# Nanobody variants against a Salisediminibacterium response regulator receiver protein

Target, the response regulator receiver protein (possibly one domain of it): MTKRILVADDEQVLQMLIEDTLSDEGYDVTVVENGKRAKDMILDDSHRFDLVIVDYMMPELTGMEVIIAVKQTLSSPPPFLMLTARSLDSDASAYLDEGADGFMSKPFKPSDLVEKVADLL

Starting nanobody, numbered sequentially along the chain: QVQLVESGGGSVQPGGSLRLSCVVSGYTLTLFAIGWFRQVPGKGLEWVSGILVGVDYTYYADSVKGRFTISQDNAKNTVYLQMNSLKPEDTAMYYCAADVEGDGDEKEGQYWGKGTQVTVSS

Structure prediction before any mutation:
Amino acid sequence: MTKRILVADDEQVLQMLIEDTLSDEGYDVTVVENGKRAKDMILDDSHRFDLVIVDYMMPELTGMEVIIAVKQTLSSPPPFLMLTARSLDSDASAYLDEGADGFMSKPFKPSDLVEKVADLL
Amino acid sequence: QVQLVESGGGSVQPGGSLRLSCVVSGYTLTLFAIGWFRQVPGKGLEWVSGILVGVDYTYYADSVKGRFTISQDNAKNTVYLQMNSLKPEDTAMYYCAADVEGDGDEKEGQYWGKGTQVTVSS
């Protein structure tokens, strides 16, 4: 079964890199550009994702708000990989550890993305 | 205020070369990624190439691999797109876009230039 990954990120240059990188690895990638779309997709019974990659800062809902909403609603939520900006305070990183199953700083190398995604699947 | 300025467009014959520049200004901290997109009138934007600034990683759409090279000069906050072996289908308005982390009153986001025209015809 092909693994399905949801990517929620509003940065179009980075979106294309993530989608290209993960699709080349054989994953089925869906991209949305805001947190509300991400939450709605994850909670929709017609969709099932094996991993969700969320940016920390997104329109509508932040990445943390998406994680909280999904984990409050689903008894078996998918794992979440949080993408964080390089300049985020180290205290903000500690916050993210409580809700996310992994996180990665931007910018990142495609090979590191592939490795992290494989670890979380 | 973040600004992107493209330059270097023009008209060339098939097989020719052009070098586009994108200068990014008005930010104070972190430029995550810069990329090039292109648009033929009446069609959607097509991704061309990108560079991850912090790790100096480059990537390309299949249609331009081997012909186009993206590079950067960090000291000048400038990204270049060297376009070789140009074909008529490369004719488009070329836009650079940047994913930027703001500092102080600037916000994290994506910014676009106004474009530079590339025309490839005999």

Nothing here is measured in a lab: the structures are predicted, and every effect is judged from the computed interface.

## 1. Y59->V, A97->M, D99->N

Combining Y59->V in CDR2 with A97->M and D99->N in CDR3 is predicted to weaken binding. Neither this variant nor the starting design docks convincingly, so no contacts explain the difference. The start remains the parent, the best design so far.

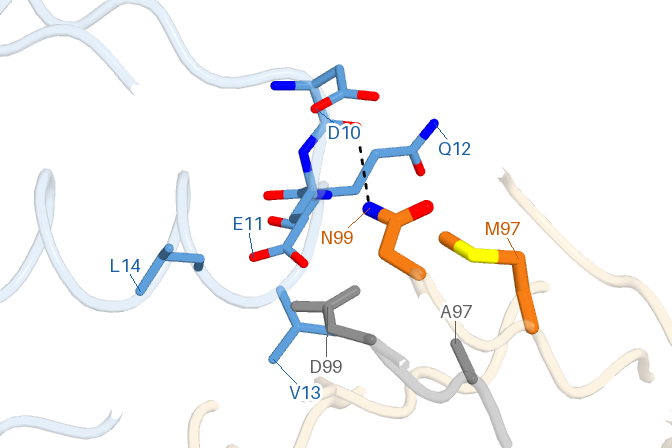
D99->N and A97->M near target D10 to L14, with old side chains gray, new ones orange and target residues blue. In every panel, a dashed line is a polar contact in that particular model; the description keeps to bonds found in a majority of the models.

## 2. G35->S, L52->A, Y59->E

The variant with G35->S in CDR1 and L52->A and Y59->E in CDR2 ranks worse. Its placement is as uncertain as the parent's, and no single mutation can be blamed. All three are dropped.

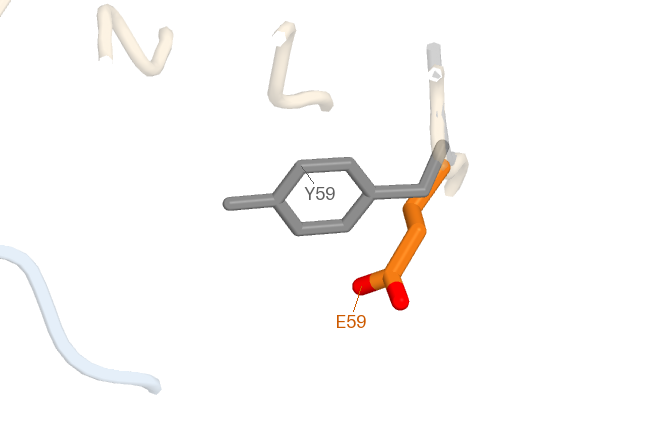
Y59->E, with the old binder laid onto the new pose and no target residue close enough to draw.

## 3. D99->I

D99->I in CDR3 is expected to enhance affinity. The nanobody now takes a defined position, with I99 against target E11, V13 and L14. Isoleucine probably suits the two nonpolar side chains, whereas aspartate would be costly to bury and could repel the target's E11. This variant becomes the parent.

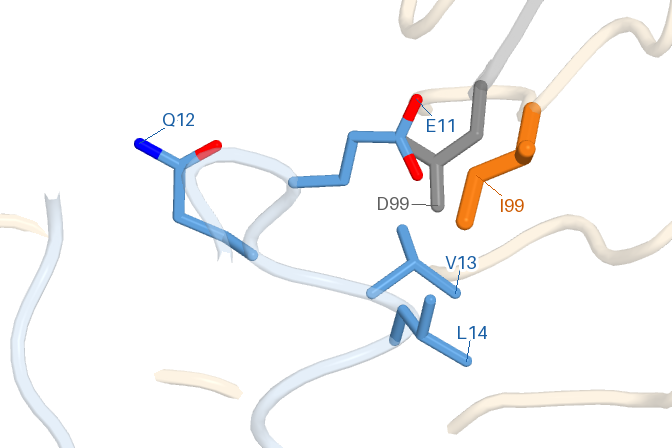
D99->I beside target E11, Q12, V13 and L14.

## 4. E106->D

Shortening a CDR3 acid with E106->D leaves predicted binding essentially unchanged. The charge is preserved, and neither side chain makes lasting contact with the target. The parent stays.

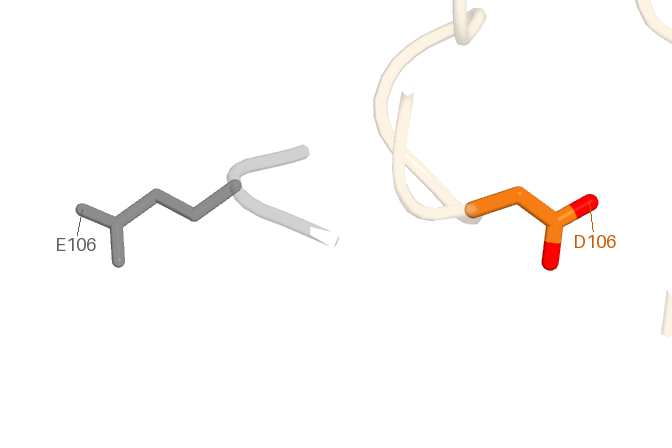
E106->D, with the old binder laid onto the new pose and no target residue within drawing range.

## 5. F32->E

F32->E in CDR1 is predicted to weaken binding greatly. The parent's phenylalanine lies against target L14, K106, P107 and F108, while the variant has no reliable binding mode. This largely nonpolar patch seems to need the ring, and the target's lysine is apparently not enough to accommodate an acid. F32 is kept.

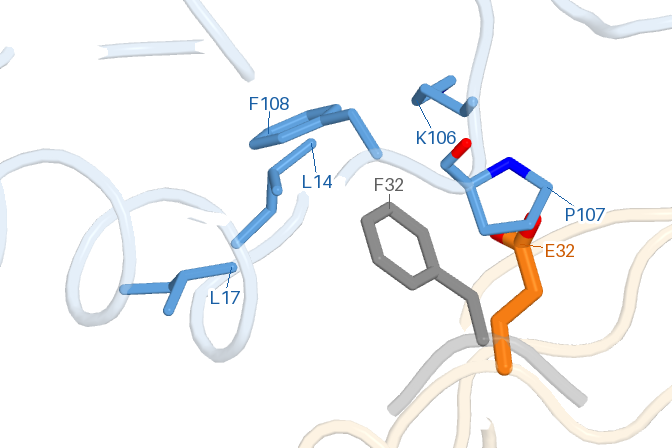
F32->E among target L14, L17, K106, P107 and F108, with the variant laid onto the earlier pose.

## 6. G109->K

With G109->K in CDR3, the design ranks worse. Glycine grazes target E11, but lysine forms no steady contact, despite its opposite charge.

Elsewhere, binder K107 gains salt bridges to target D10 and D55, and binder W47 meets target D20. Binder Y57 loses target L17 and its hydrogen bond to D20, and binder Y59 leaves target M16. Replacing the flexible glycine may shift the nanobody at a cost the new salt bridges cannot repay. The mutation is dropped.

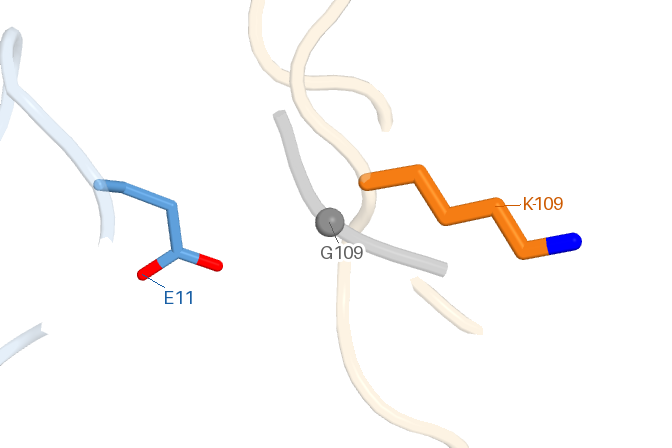
G109->K next to target E11.

## 7. T30->N, F32->R, G102->R

Together, T30->N and F32->R in CDR1 and G102->R in CDR3 are expected to reduce affinity sharply. The docking becomes uncertain. In the parent, T30 only brushes target P107 and G102 target S87, so losing the well-packed F32 is the likeliest cause, though this variant does not isolate it. The parent is retained.

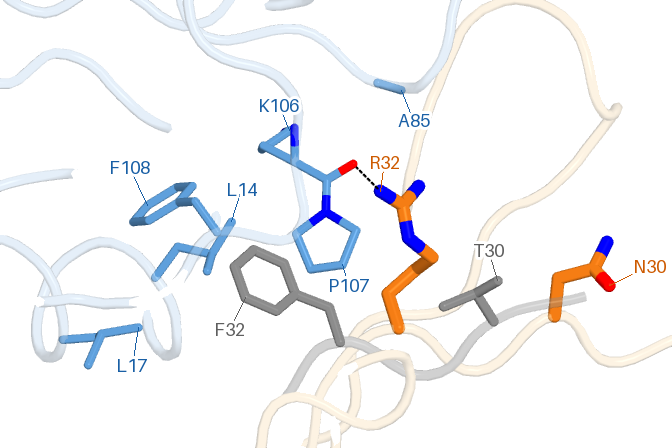
F32->R and T30->N with target L14, L17, A85, K106, P107 and F108.

## 8. Q110->Y

Q110->Y in CDR3 ranks far worse. Glutamine rests on target E11 and hydrogen-bonds to Q12 and to the backbone of Q12 and V13. With tyrosine, no dependable pose remains. A bulky ring probably cannot reproduce the amide's bonding geometry, and Q110 stays.

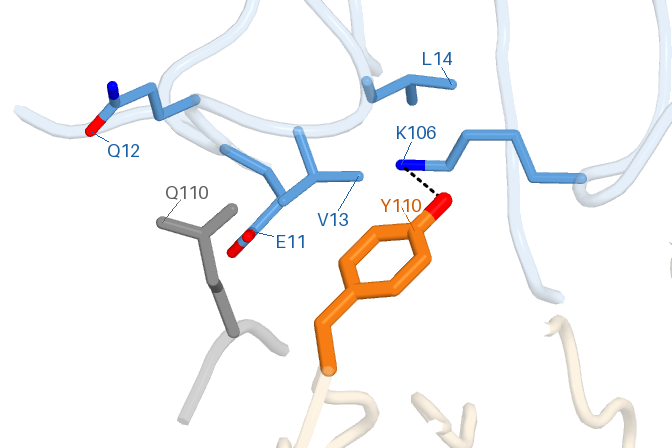
Q110->Y near target E11, Q12, V13, L14 and K106.

## 9. L52->Y

L52->Y in CDR2 is predicted to strengthen binding substantially. Tyrosine keeps leucine's packing on target L17 and P110 and adds hydrogen bonds to T21 and the L17 backbone. It likely succeeds by pairing a nonpolar ring with a hydroxyl that reaches polar partners on this helix.

The framework also engages: binder F37 meets target M16, and binder W47 packs on target L17 and hydrogen-bonds to D20. In exchange, binder Y57 gives up those same two target residues, and binder Y59 loses a hydrogen bond to the target's V13 backbone. This is the new parent.

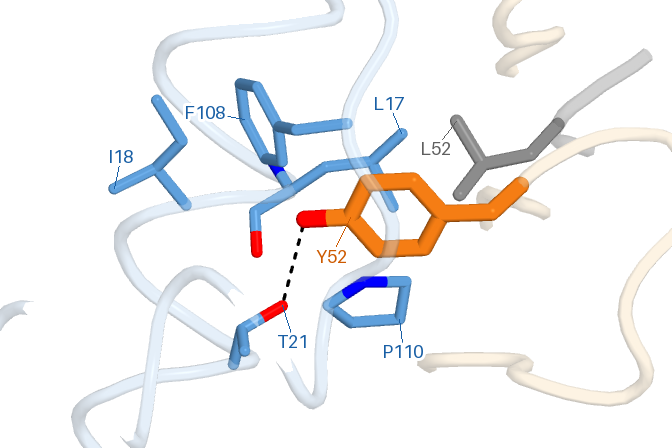
L52->Y among target L17, I18, T21, F108 and P110.

## 10. Q110->A

Affinity is expected to fall steeply with Q110->A in CDR3. Alanine makes only a backbone hydrogen bond to target E11, forfeiting glutamine's bonds to Q12 and V13. Binder F37 loses target M16, and binder W47 trades its L17 contact and D20 hydrogen bond for simple packing on D20. Binder V55 reaches target K109 and P110, which does not compensate.

Since both a larger and a smaller residue fare badly, the amide itself appears to matter. Q110 is kept.

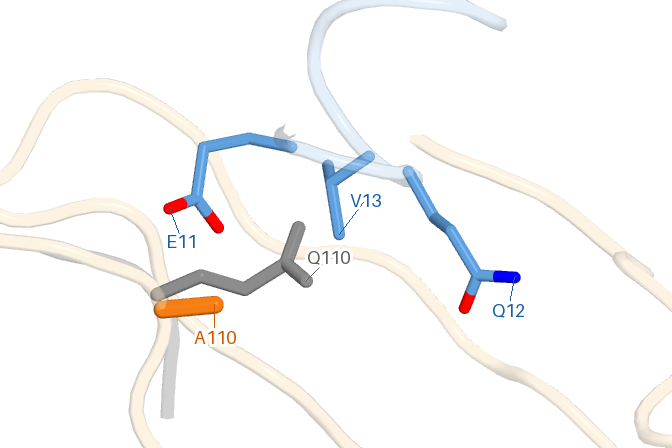
Q110->A beside target E11, Q12 and V13.

## 11. I34->V, Y57->V, E106->D

The combination of I34->V in CDR1, Y57->V in CDR2 and E106->D in CDR3 ranks better. The mutated positions keep their roles: 34 skims target V13, 57 sits on target P110, and 106 has no stable contact. Binder V55 gains target K109 and P110, while binder Y59 loses a hydrogen bond to target T21.

A smaller residue at 57 may let CDR2 settle closer. E106->D made no difference on an earlier parent, but the credit cannot be firmly assigned. All three carry forward in the new parent.

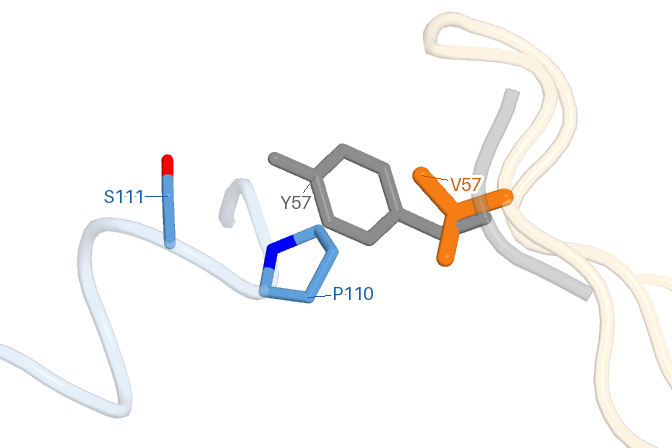
Y57->V near target P110 and S111.

## 12. F32->L

F32->L in CDR1 ranks far worse. The ring's contacts with target L14, K106, P107 and F108 give way to an uncertain pose. Leucine is also nonpolar, so this site probably needs phenylalanine's size and flat shape as well as its hydrophobicity. The parent stands.

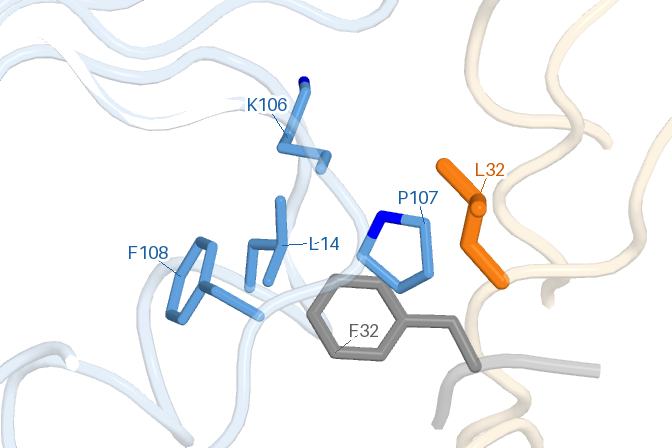
F32->L with target L14, K106, P107 and F108.

## 13. A33->D

A large loss of affinity is predicted for A33->D in CDR1. Alanine lightly touches target V13 and L17, and the aspartate variant no longer docks reliably. A larger, charged group is probably hard to bury against these nonpolar residues. A33 stays.

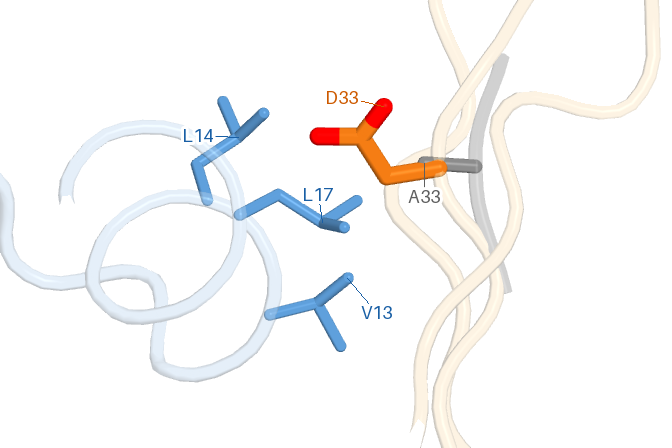
A33->D near target V13, L14 and L17, with the variant laid onto the earlier pose.

## 14. Y59->I, I99->K, G104->N

Y59->I in CDR2, with I99->K and G104->N in CDR3, is expected to reduce affinity. Y59 spans target L17, D20, T21 and D24, whereas isoleucine covers M16, L17 and D20. K99 retains the packing on target E11, V13 and L14 and forms a salt bridge with E11, but sits near the target's like-charged K106. N104 loses glycine's faint contact with target S87.

Binder A33 and Q110 gain packing on target L17 and V13, respectively. Binder V55 leaves target P110, and binder W47 again swaps its L17 contact and D20 hydrogen bond for packing on D20. Repulsion and reduced helix coverage may both contribute, and the variant is dropped.

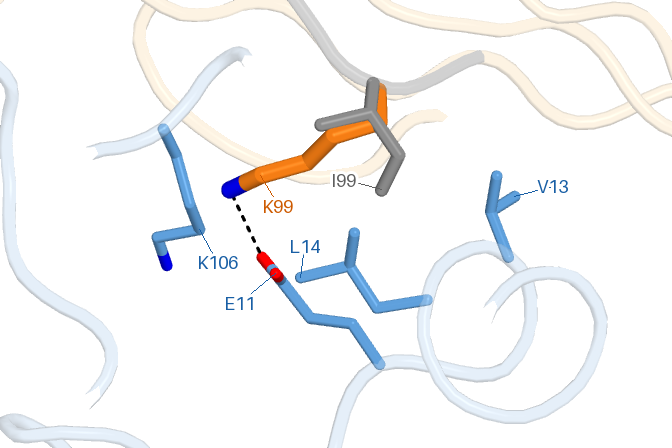
I99->K among target E11, V13, L14 and K106.

## 15. E101->D

E101->D in CDR3 is predicted to weaken binding markedly. Glutamate packs against target P107, while aspartate only grazes R86. With the charge unchanged, reach seems to matter, although one lost contact hardly explains so large an effect. E101 is retained.

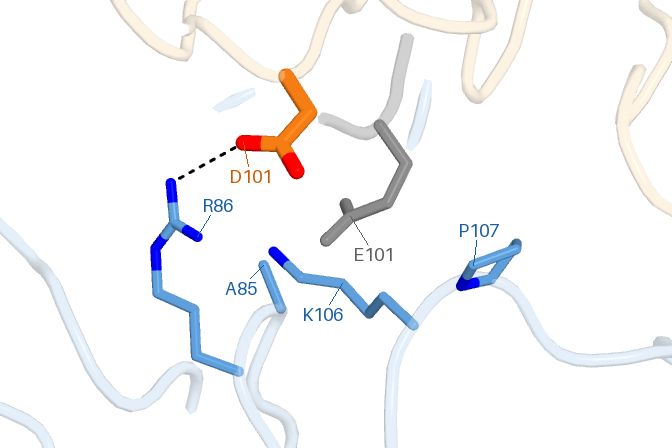
E101->D near target A85, R86, K106 and P107.

## 16. Y52->L, E101->K, E108->Y

The variant carrying Y52->L in CDR2 with E101->K and E108->Y in CDR3 ranks far worse. No trustworthy pose remains. It removes Y52's hydrogen bonds to target L17 and T21, replaces the glutamate on target P107, and gives up E108's salt bridge to target K106, along with its unfavorable proximity to target E11. An earlier parent docks with L52, so the CDR3 mutations probably share the blame. None is adopted.

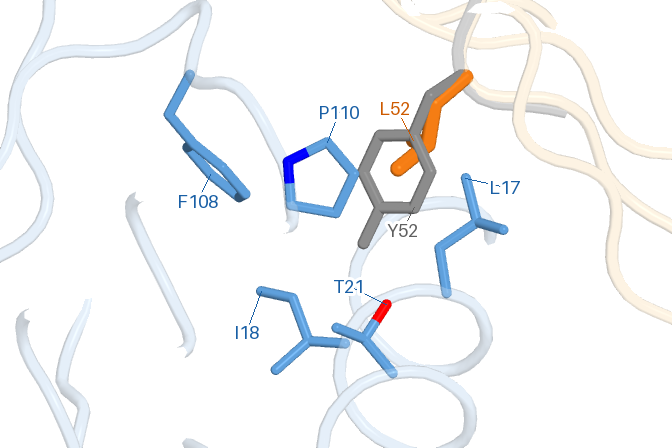
Y52->L among target L17, I18, T21, F108 and P110, with the variant laid onto the earlier pose.

## 17. G35->S, Y59->V, D106->N

G35->S in CDR1, Y59->V in CDR2 and D106->N in CDR3 are together expected to reduce affinity greatly. The binding mode becomes unclear. Valine is probably too short to replace Y59 along target L17, D20, T21 and D24, and serine may crowd the spot where G35 skims target V13. Binder D106 has no steady contact to lose. The effects cannot be separated, and the parent stays.

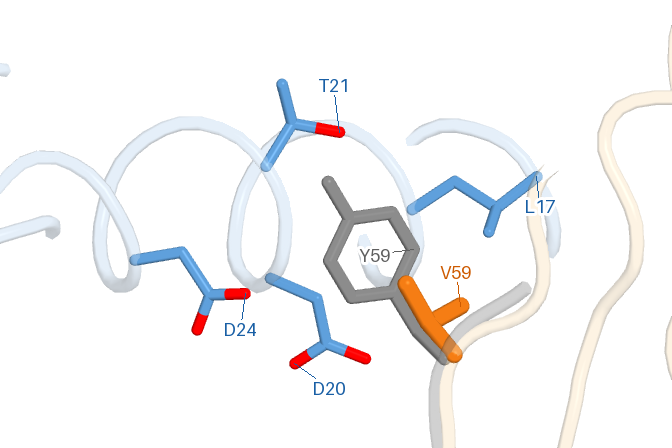
Y59->V beside target L17, D20, T21 and D24, with the variant laid onto the earlier pose.

## The best design and what the target wants

Variant 11 is the best overall, carrying I34->V, L52->Y, Y57->V, D99->I and E106->D. It ranks far better than the start and has a confidently predicted interface.

Final sequence: QVQLVESGGGSVQPGGSLRLSCVVSGYTLTLFAVGWFRQVPGKGLEWVSGIYVGVDVTYYADSVKGRFTISQDNAKNTVYLQMNSLKPEDTAMYYCAAIVEGDGDDKEGQYWGKGTQVTVSS

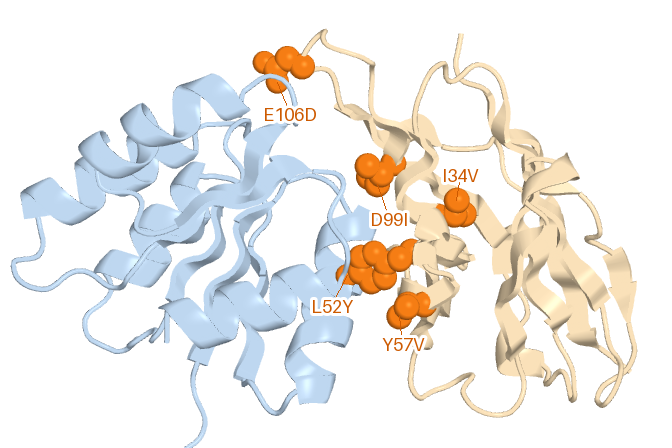
The final complex, with the target pale blue, the binder pale orange and side chains that differ from the start as orange spheres.

The predictions favor a binder that covers two neighboring target surfaces: the stretch from E11 to D24, mostly helix, and the segment from K106 to P110.

Single mutations give the clearest guidance. The binder is favored by phenylalanine at 32 against target L14, K106, P107 and F108, and by isoleucine at 99 against target V13 and L14. Position 52 does best with tyrosine, which both packs and hydrogen-bonds around target L17 and T21. Position 110 prefers glutamine for the target's Q12 and V13 backbone, and 101 prefers the longer glutamate beside target P107.

Other support is seen in the model but not tested in isolation. Binder Y59 and framework F37, W47 and W112 line the helix, V55 and V57 cover target P110, and binder E108 pairs with target K106.

The predictions argue against an acid at binder positions 32, 33 or 99, lysine in place of G109, and even conservative swaps at F32 and E101. New salt bridges are no guarantee either: both variants that gain them also lose packing and hydrogen bonds, and rank worse.